# Fitting a minibinder to the thioesterase PaaI

Picture a helix near the start of a protein chain, with a row of alanines along one face and charged and polar side chains around them. Beside it runs a strand rich in valines, with backbone groups available for hydrogen bonding. That was the surface covered by our 90-residue minibinder, and it belongs to the hydroxyphenylacetyl-CoA thioesterase PaaI from Pseudonocardiales.

Here is the target: MNDDAQATAEQVAAAMAQHDAATRGAGIRVVDVGPGRARTALTIEDRHVNGHGIAHGGYLFFLADAAFGYACNSRGVSTVAAGGDITFLRAARLGDELEAEAVERAIVGKSGLYDVTIRSATGETVAEFRGRSRAVPHLPVSTLAGPASAEE

And here is the starting binder: MDRLELSGRNARLEGSFDDAPFVGHISARSPRFAQLSFRYGDREEEGFARLLESGRVRVALAELPDMPDLARALERFARAAFRELRRALR

A model of the two together, with the target as the first chain:
């Protein structure tokens, strides 16, 4: 029974979401969390598209990066992004509903590796993302999403 | 509950709790997990709700350890919302 690990993932996600104005402001929603995993979602609106009506790759990167951020913090150890790569496989257009699913692949010391797949509502793969994380266990998780070290 | 309103994957509750106004929102894209927000007095909080297999709801909030009656009210709101939204999501 992994109820304690699931509860931890949910509590960490709540602490992060409380102060995550950037993700909320982009229209990105958190739709599932668990130990070493998270899913985020975005509906493509006018503010997300380029002059051809195609979702800007930066928003796809952000959608995947948000899922990655929730996943790599989900076990209760404060963790920041150390890098990320994305490959765009299909265009996403105005009105499309996208979901990103991040899954932990490996943790070695303070370094983590995560894969994120962005899919359309019809199940087609839109992008693949790989995130590299770095644990920073001296920081509380709540400060990672809030004001930059408000006491500093 | 005074007014539980449904719209697609969303549920909204307006009412009062302990003589102060309460507004809650739940946004669910699955039958068992949802993003929750609420406003109660001067407090605005984000969190999550999970529908457990037992039928109980677990609410995770950043900070609400000292208000068990509010937590129970949020659990009831979320349980009612999950019940109605699961019918719509089927």

Each mutant was made from the best design so far, which I will call the template, and was compared with it. Every structure I describe, and every gain, loss or tie, was estimated by computation rather than measured.

## The helix and its neighboring strand

Let us begin on the binder's fifth strand, with Phe48→Arg. The phenylalanine lay against Ala13, Ala14 and Ala17 of the target helix and Val30 of the target strand. In predicted binding, mutant versus template, the advantage went to the template. The arginine version could not be placed reliably on the target. Those four partners are all nonpolar, so a buried charge probably found nothing to compensate for the water it gave up.

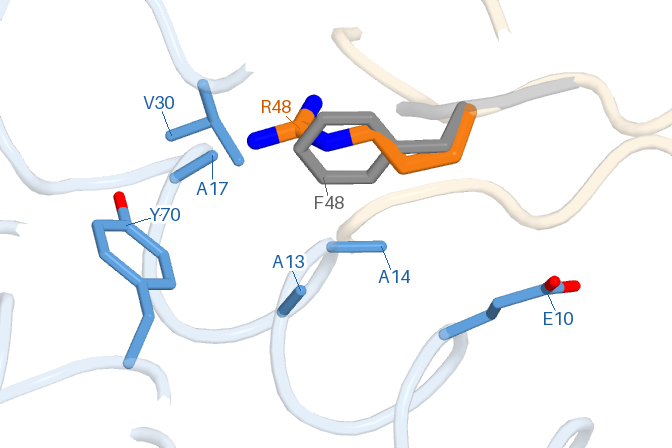
Phe48→Arg overlaid on the template's pose, with the old side chain gray, the new one orange and target residues, including Ala13, Ala14, Ala17 and Val30, blue. Here and below, any dashes link polar atoms that lie close in one sampled model; the text counts only contacts that most of the models share.

On the fourth strand, Phe33→Tyr added a hydroxyl to a ring that touched target Glu10, Val31, Asp32 and Val33. For binding to the target, the mutation was predicted to be detrimental. No dependable bound structure emerged, so I can only suggest that the hydroxyl lacked either room or a hydrogen-bonding partner.

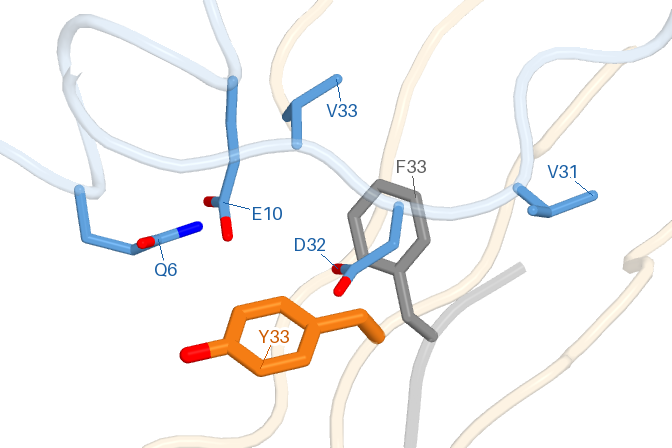
Phe33→Tyr with target Glu10, Val31, Asp32 and Val33.

The next mutant combined Phe33→His, Phe48→Asn and Leu61→Pro. The two rings spanned the target's helix and strand, while Leu61, on the binder's sixth strand, made a backbone hydrogen bond to target Gln11. Against the target, this form was computed to perform worse than the template, and its position was uncertain. Polar replacements may have weakened the nonpolar contact, and proline often disrupts a strand, but we cannot divide the blame among them.

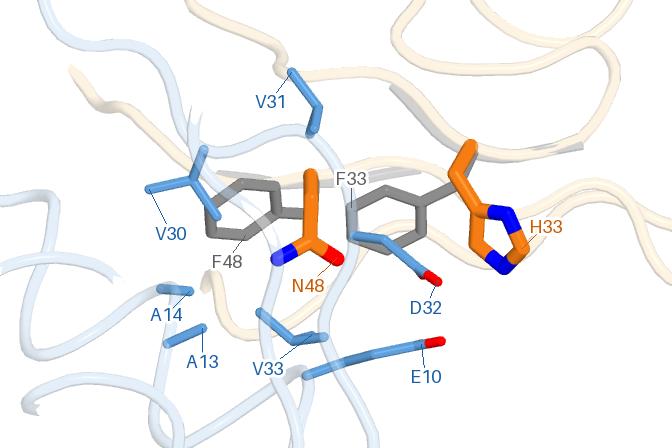
Phe33→His and Phe48→Asn overlaid on the template's pose, with target Ala13, Ala14 and Val30 through Val33.

## Along the target helix

Arg58→Glu reversed a charge on the sixth strand. The arginine formed salt bridges with target Asp3 and Glu10 and rested on Ala7. The predicted effect on binding came out as unfavorable. There was no trustworthy model of the new contacts, but a carboxylate facing two acidic residues would be expected to turn attraction into repulsion.

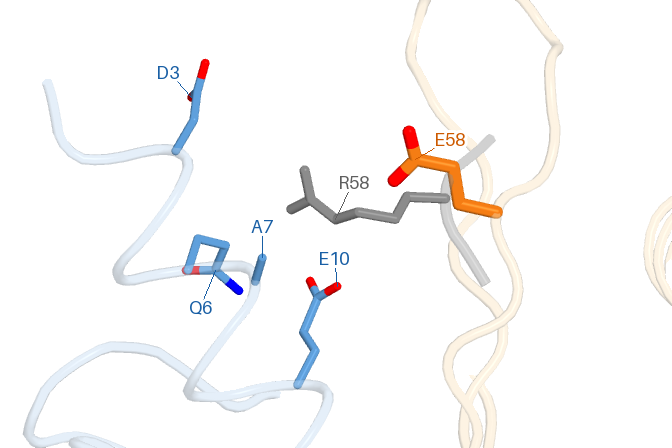
Arg58→Glu with target Asp3, Gln6, Ala7 and Glu10.

In the loop after that strand, Ala62→Thr changed a residue that sat against target Gln18. Benchmarked against the template, this mutant ranked lower for predicted binding. Its placement on the target was unresolved. Threonine branches right beside the backbone, and perhaps that was too wide for a space that suited a methyl group.

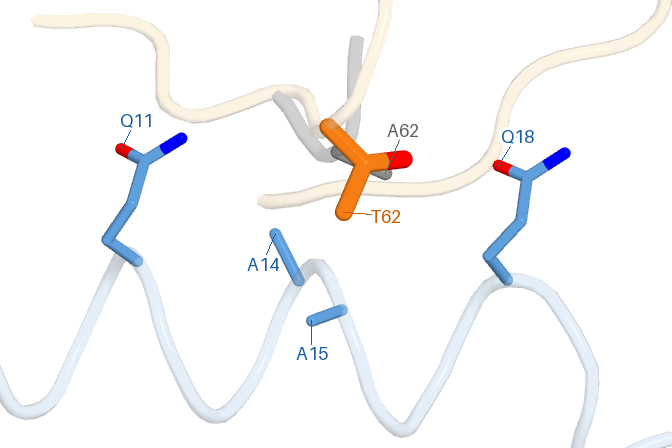
Ala62→Thr with target Gln11, Ala14, Ala15 and Gln18.

Then Phe33→Val, Arg58→Glu and Ala62→Val came together. They replaced the ring lying on the target strand, the arginine paired with target Asp3 and Glu10, and the alanine beside target Gln18. Between mutant and template, predicted binding favored the template. No convincing complex emerged. The charge reversal had already been unfavorable alone and could have been enough here, so this told us little about either valine.

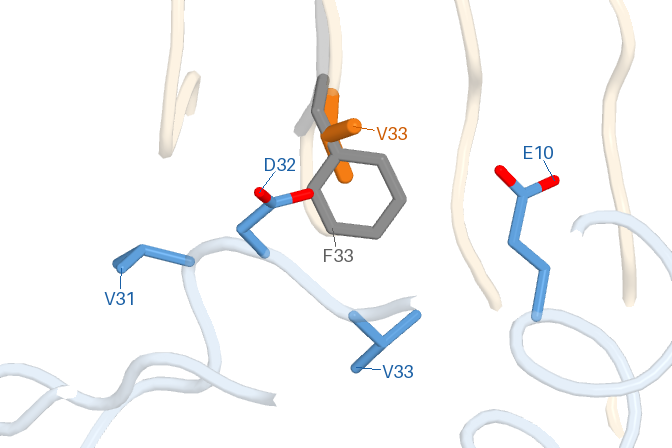
Phe33→Val overlaid on the template's pose, with target Glu10, Val31, Asp32 and Val33.

Now consider Glu46→Phe, on the fifth strand. The glutamate lay against target Ala17, Gln18 and Arg24, with a backbone hydrogen bond to Gln18. For binding, the mutation was predicted to be beneficial, and this mutant became the template. The phenylalanine kept the backbone bond and leaned on Gln18 and Arg24. Elsewhere, binder Gln35 met target Arg29, and binder Arg50 was no longer close to the like charge of target Arg37. A broad ring plausibly covered the carbon-rich stems of Gln18 and Arg24 better than glutamate had.

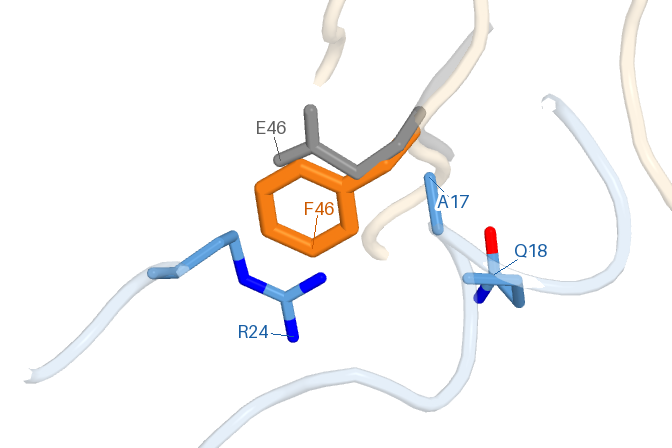
Glu46→Phe with target Ala17, Gln18 and Arg24.

Ala60→Met lengthened a sixth-strand side chain that touched target Glu10. Against the target, the methionine form was modelled as performing worse than the template. It had no well-defined bound position. My reading is that the binder's sheet passed close to the helix here, leaving little space for a long side chain.

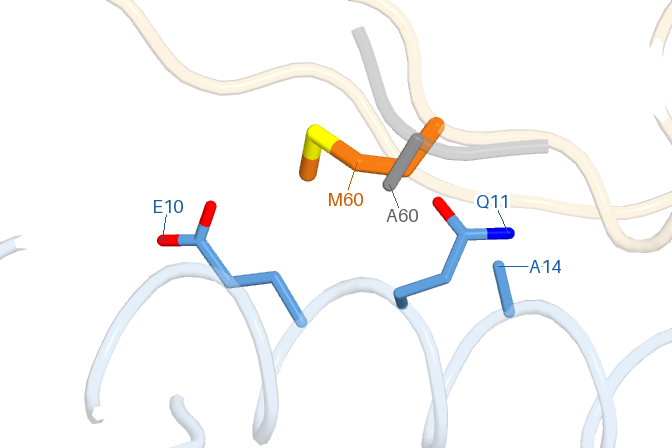
Ala60→Met with target Glu10, Gln11 and Ala14.

Glu63→Pro altered a loop residue with no consistent target contact. The computed effect on binding was favorable, and the proline was carried forward. It settled against target Ala15, and binder Ala60 gained contact with target Gln11, although binder Phe33 lost touch with target Glu10, as did binder Gln35 with target Arg29. Proline may have both stiffened the loop and offered the alanine a small nonpolar partner.

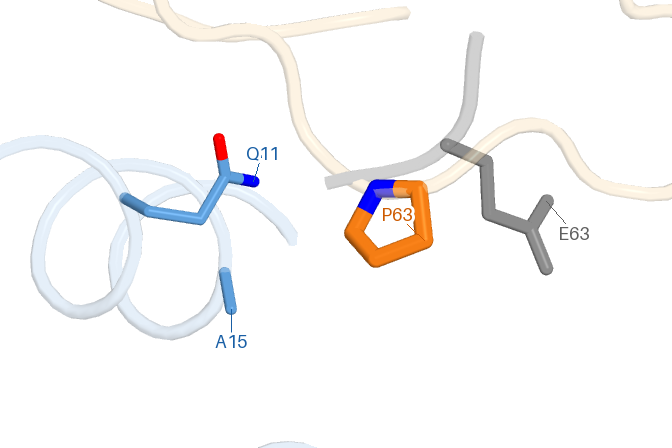
Glu63→Pro with target Gln11 and Ala15.

Back on the fifth strand came Phe46→Thr. In the current template, the ring covered target Ala17 as well as Gln18 and Arg24. Set beside that template, the mutant ranked far lower for predicted binding. Threonine retained the backbone hydrogen bond to Gln18 but none of the packing, and binder Gln35 lost its hydrogen bond to the backbone of target Val30. Both glutamate and phenylalanine had reached this patch, so threonine was probably too short.

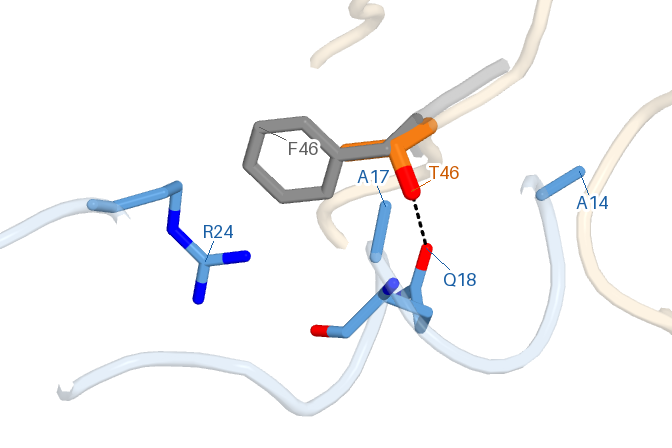
Phe46→Thr with target Ala14, Ala17, Gln18 and Arg24.

Further along the same strand, Leu52→Asp replaced a leucine that only grazed target Asp3. In the predicted binding comparison, the template held a large advantage. The mutant could not be positioned with confidence. A new negative charge near target Asp3 may have been repelled, or aspartate, which is poorly suited to strands, may have unsettled the binder itself.

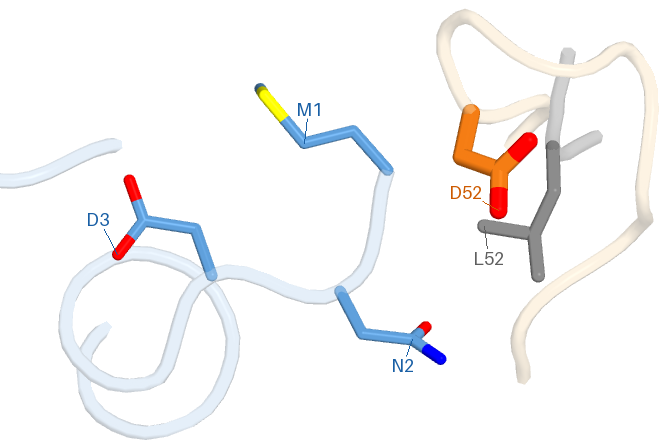
Leu52→Asp with target Met1, Asn2 and Asp3.

## Around the target strand

On the binder's third strand, Ser30→Trp enlarged a residue that just brushed target Val31. For binding to the target, this mutation was computed to be detrimental. The tryptophan found no lasting partner on the target. Its bulk may have been awkward to accommodate, though the contacts alone did not explain the loss.

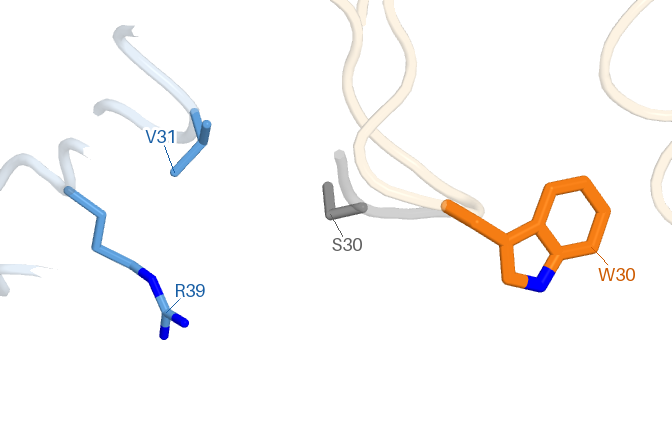
Ser30→Trp with target Val31 and Arg39.

Next door was Arg29→Thr, and note that both chains had an arginine numbered 29. The binder's lay against target Val31 and target Arg29, bringing two positive charges together. Against the target, the threonine form was predicted to perform far better than the template, and took its place. Threonine still touched both residues and added a hydrogen bond to the backbone of target Val30, while binder Gln35 regained contact with target Arg29. Relief from repulsion and the new bond probably both helped.

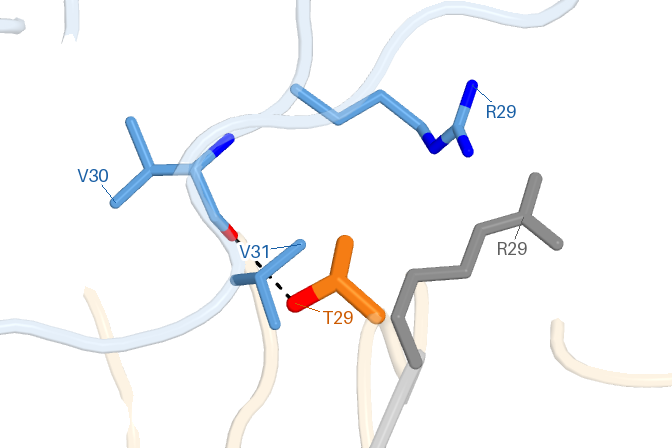
Binder Arg29→Thr with target Arg29, Val30 and Val31.

The following mutant carried Ser27→Asp on the third strand, Glu45→Ile on the fifth and Arg86→Leu in the binder's helix. Glu45 lightly touched target Gln18, and the other two had no regular target contact. Their joint effect on predicted binding was favorable, so all three entered the template. Asp27 only skimmed target Arg29, Ile45 still just reached Gln18, and Leu86 had no stable contact. Such marginal contacts did not account for the gain.

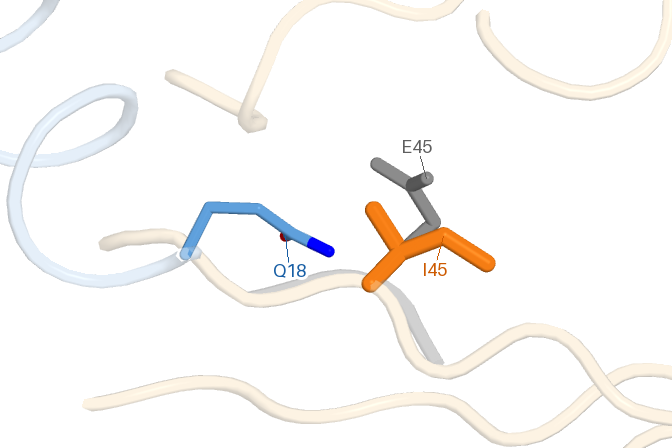
Glu45→Ile with target Gln18.

Asp27→Ser then reversed one of those mutations, removing the aspartate that skimmed target Arg29. Benchmarked against the template, this mutant ranked about equally for predicted binding, and the template kept its aspartate. The serine made no persistent target contact. That suggests the preceding gain came from Glu45→Ile, Arg86→Leu or both, however attractive an acid near an arginine might look.

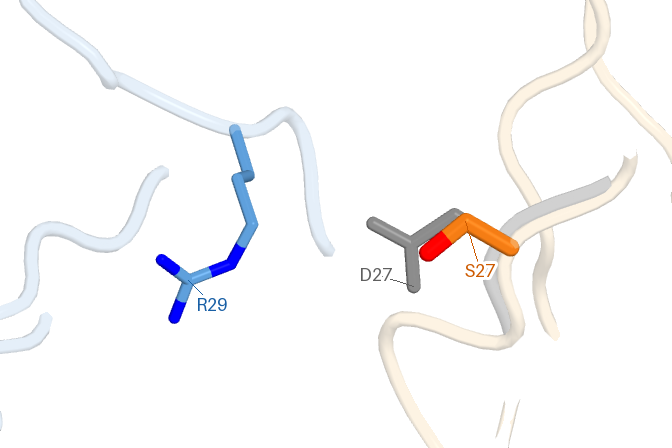
Asp27→Ser with target Arg29.

Ser30→Met replaced a serine that, by this stage, formed a hydrogen bond to the backbone of target Val31. Mutant versus template, predicted binding favored the template by a wide margin. Methionine reached target Arg39, but the serine's bond was gone. Binder Thr29 also lost its packing against target Arg29 and its bond to target Val30, and binder Phe33 lost contact with that same valine. Taken with the tryptophan, this suggests that a small polar residue let the strands sit close together.

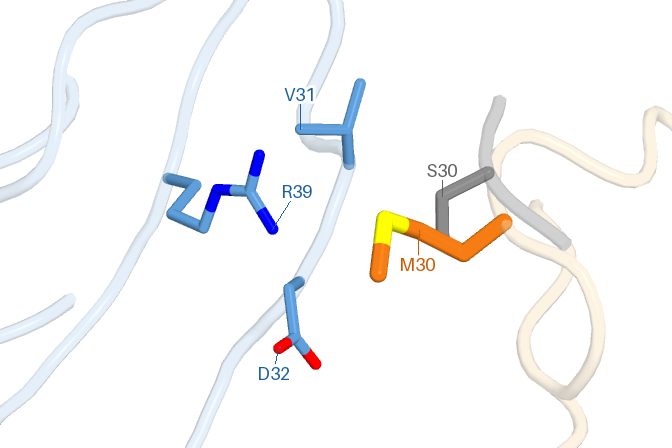
Ser30→Met with target Val31, Asp32 and Arg39.

## Where the sheet crosses the helix

Ala60→Val put a branched side chain where alanine rested on target Glu10 and Gln11. For binding, the mutation was predicted to be detrimental. Valine kept both contacts, but binder Phe46 lost target Ala17 and binder Arg58 lost target Ala7. The extra bulk may have propped the sheet away from the helix, which would fit the methionine result too.

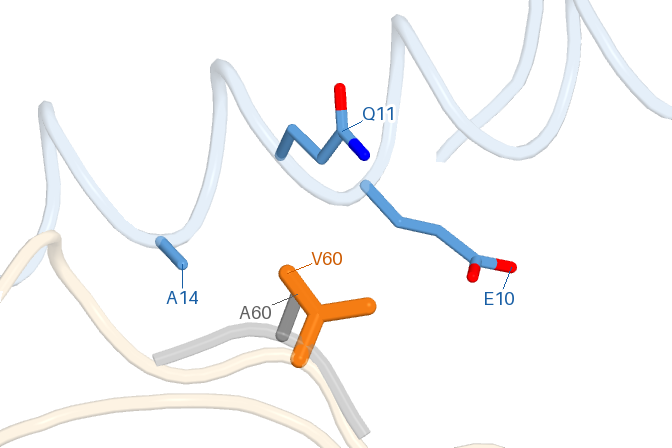
Ala60→Val with target Glu10, Gln11 and Ala14.

## The whole interface

The best design carried Ser27→Asp, Arg29→Thr, Glu45→Ile, Glu46→Phe, Glu63→Pro and Arg86→Leu. It ranked far above the starting binder for predicted binding, and its interface was modelled with confidence, although binder Arg9 sat near the like charge of target Arg29.

Here is its sequence: MDRLELSGRNARLEGSFDDAPFVGHIDATSPRFAQLSFRYGDREIFGFARLLESGRVRVALAPLPDMPDLARALERFARAAFRELLRALR

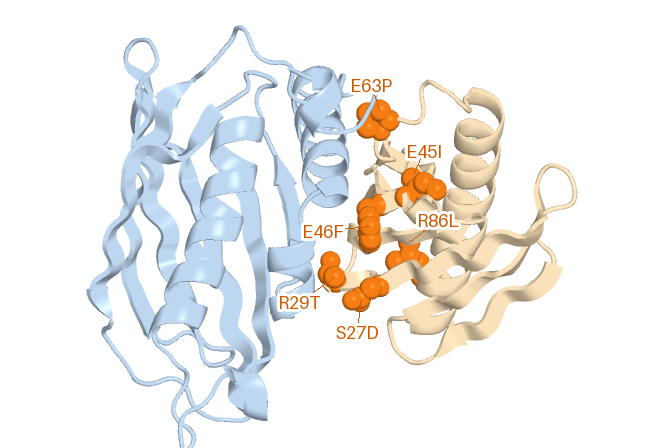
The whole final complex, with the target pale blue, the binder pale orange and the side chains that differ from the start as orange spheres.

So what did this target want from a binder? The predictions favored phenylalanines at binder positions 33, 46 and 48, covering the target's valine-rich strand, its Gln18 and Arg24, and its row of alanines, respectively. They favored arginine at binder position 58, facing target Asp3 and Glu10. Binder Arg50 formed salt bridges with target Glu10 and Asp32, but was never varied.

Along the target strand, the predictions preferred small hydroxyl-bearing residues, binder Thr29 and Ser30, that could hydrogen-bond to the backbone. Against the helix, they preferred alanine at binder positions 60 and 62, with proline at 63.

The things to avoid, by these same predictions, were like charges facing target Arg29 or the acidic start of the helix, a charge at binder position 48, an added hydroxyl at 33, a short side chain at 46, and extra bulk at 30, 60 or 62.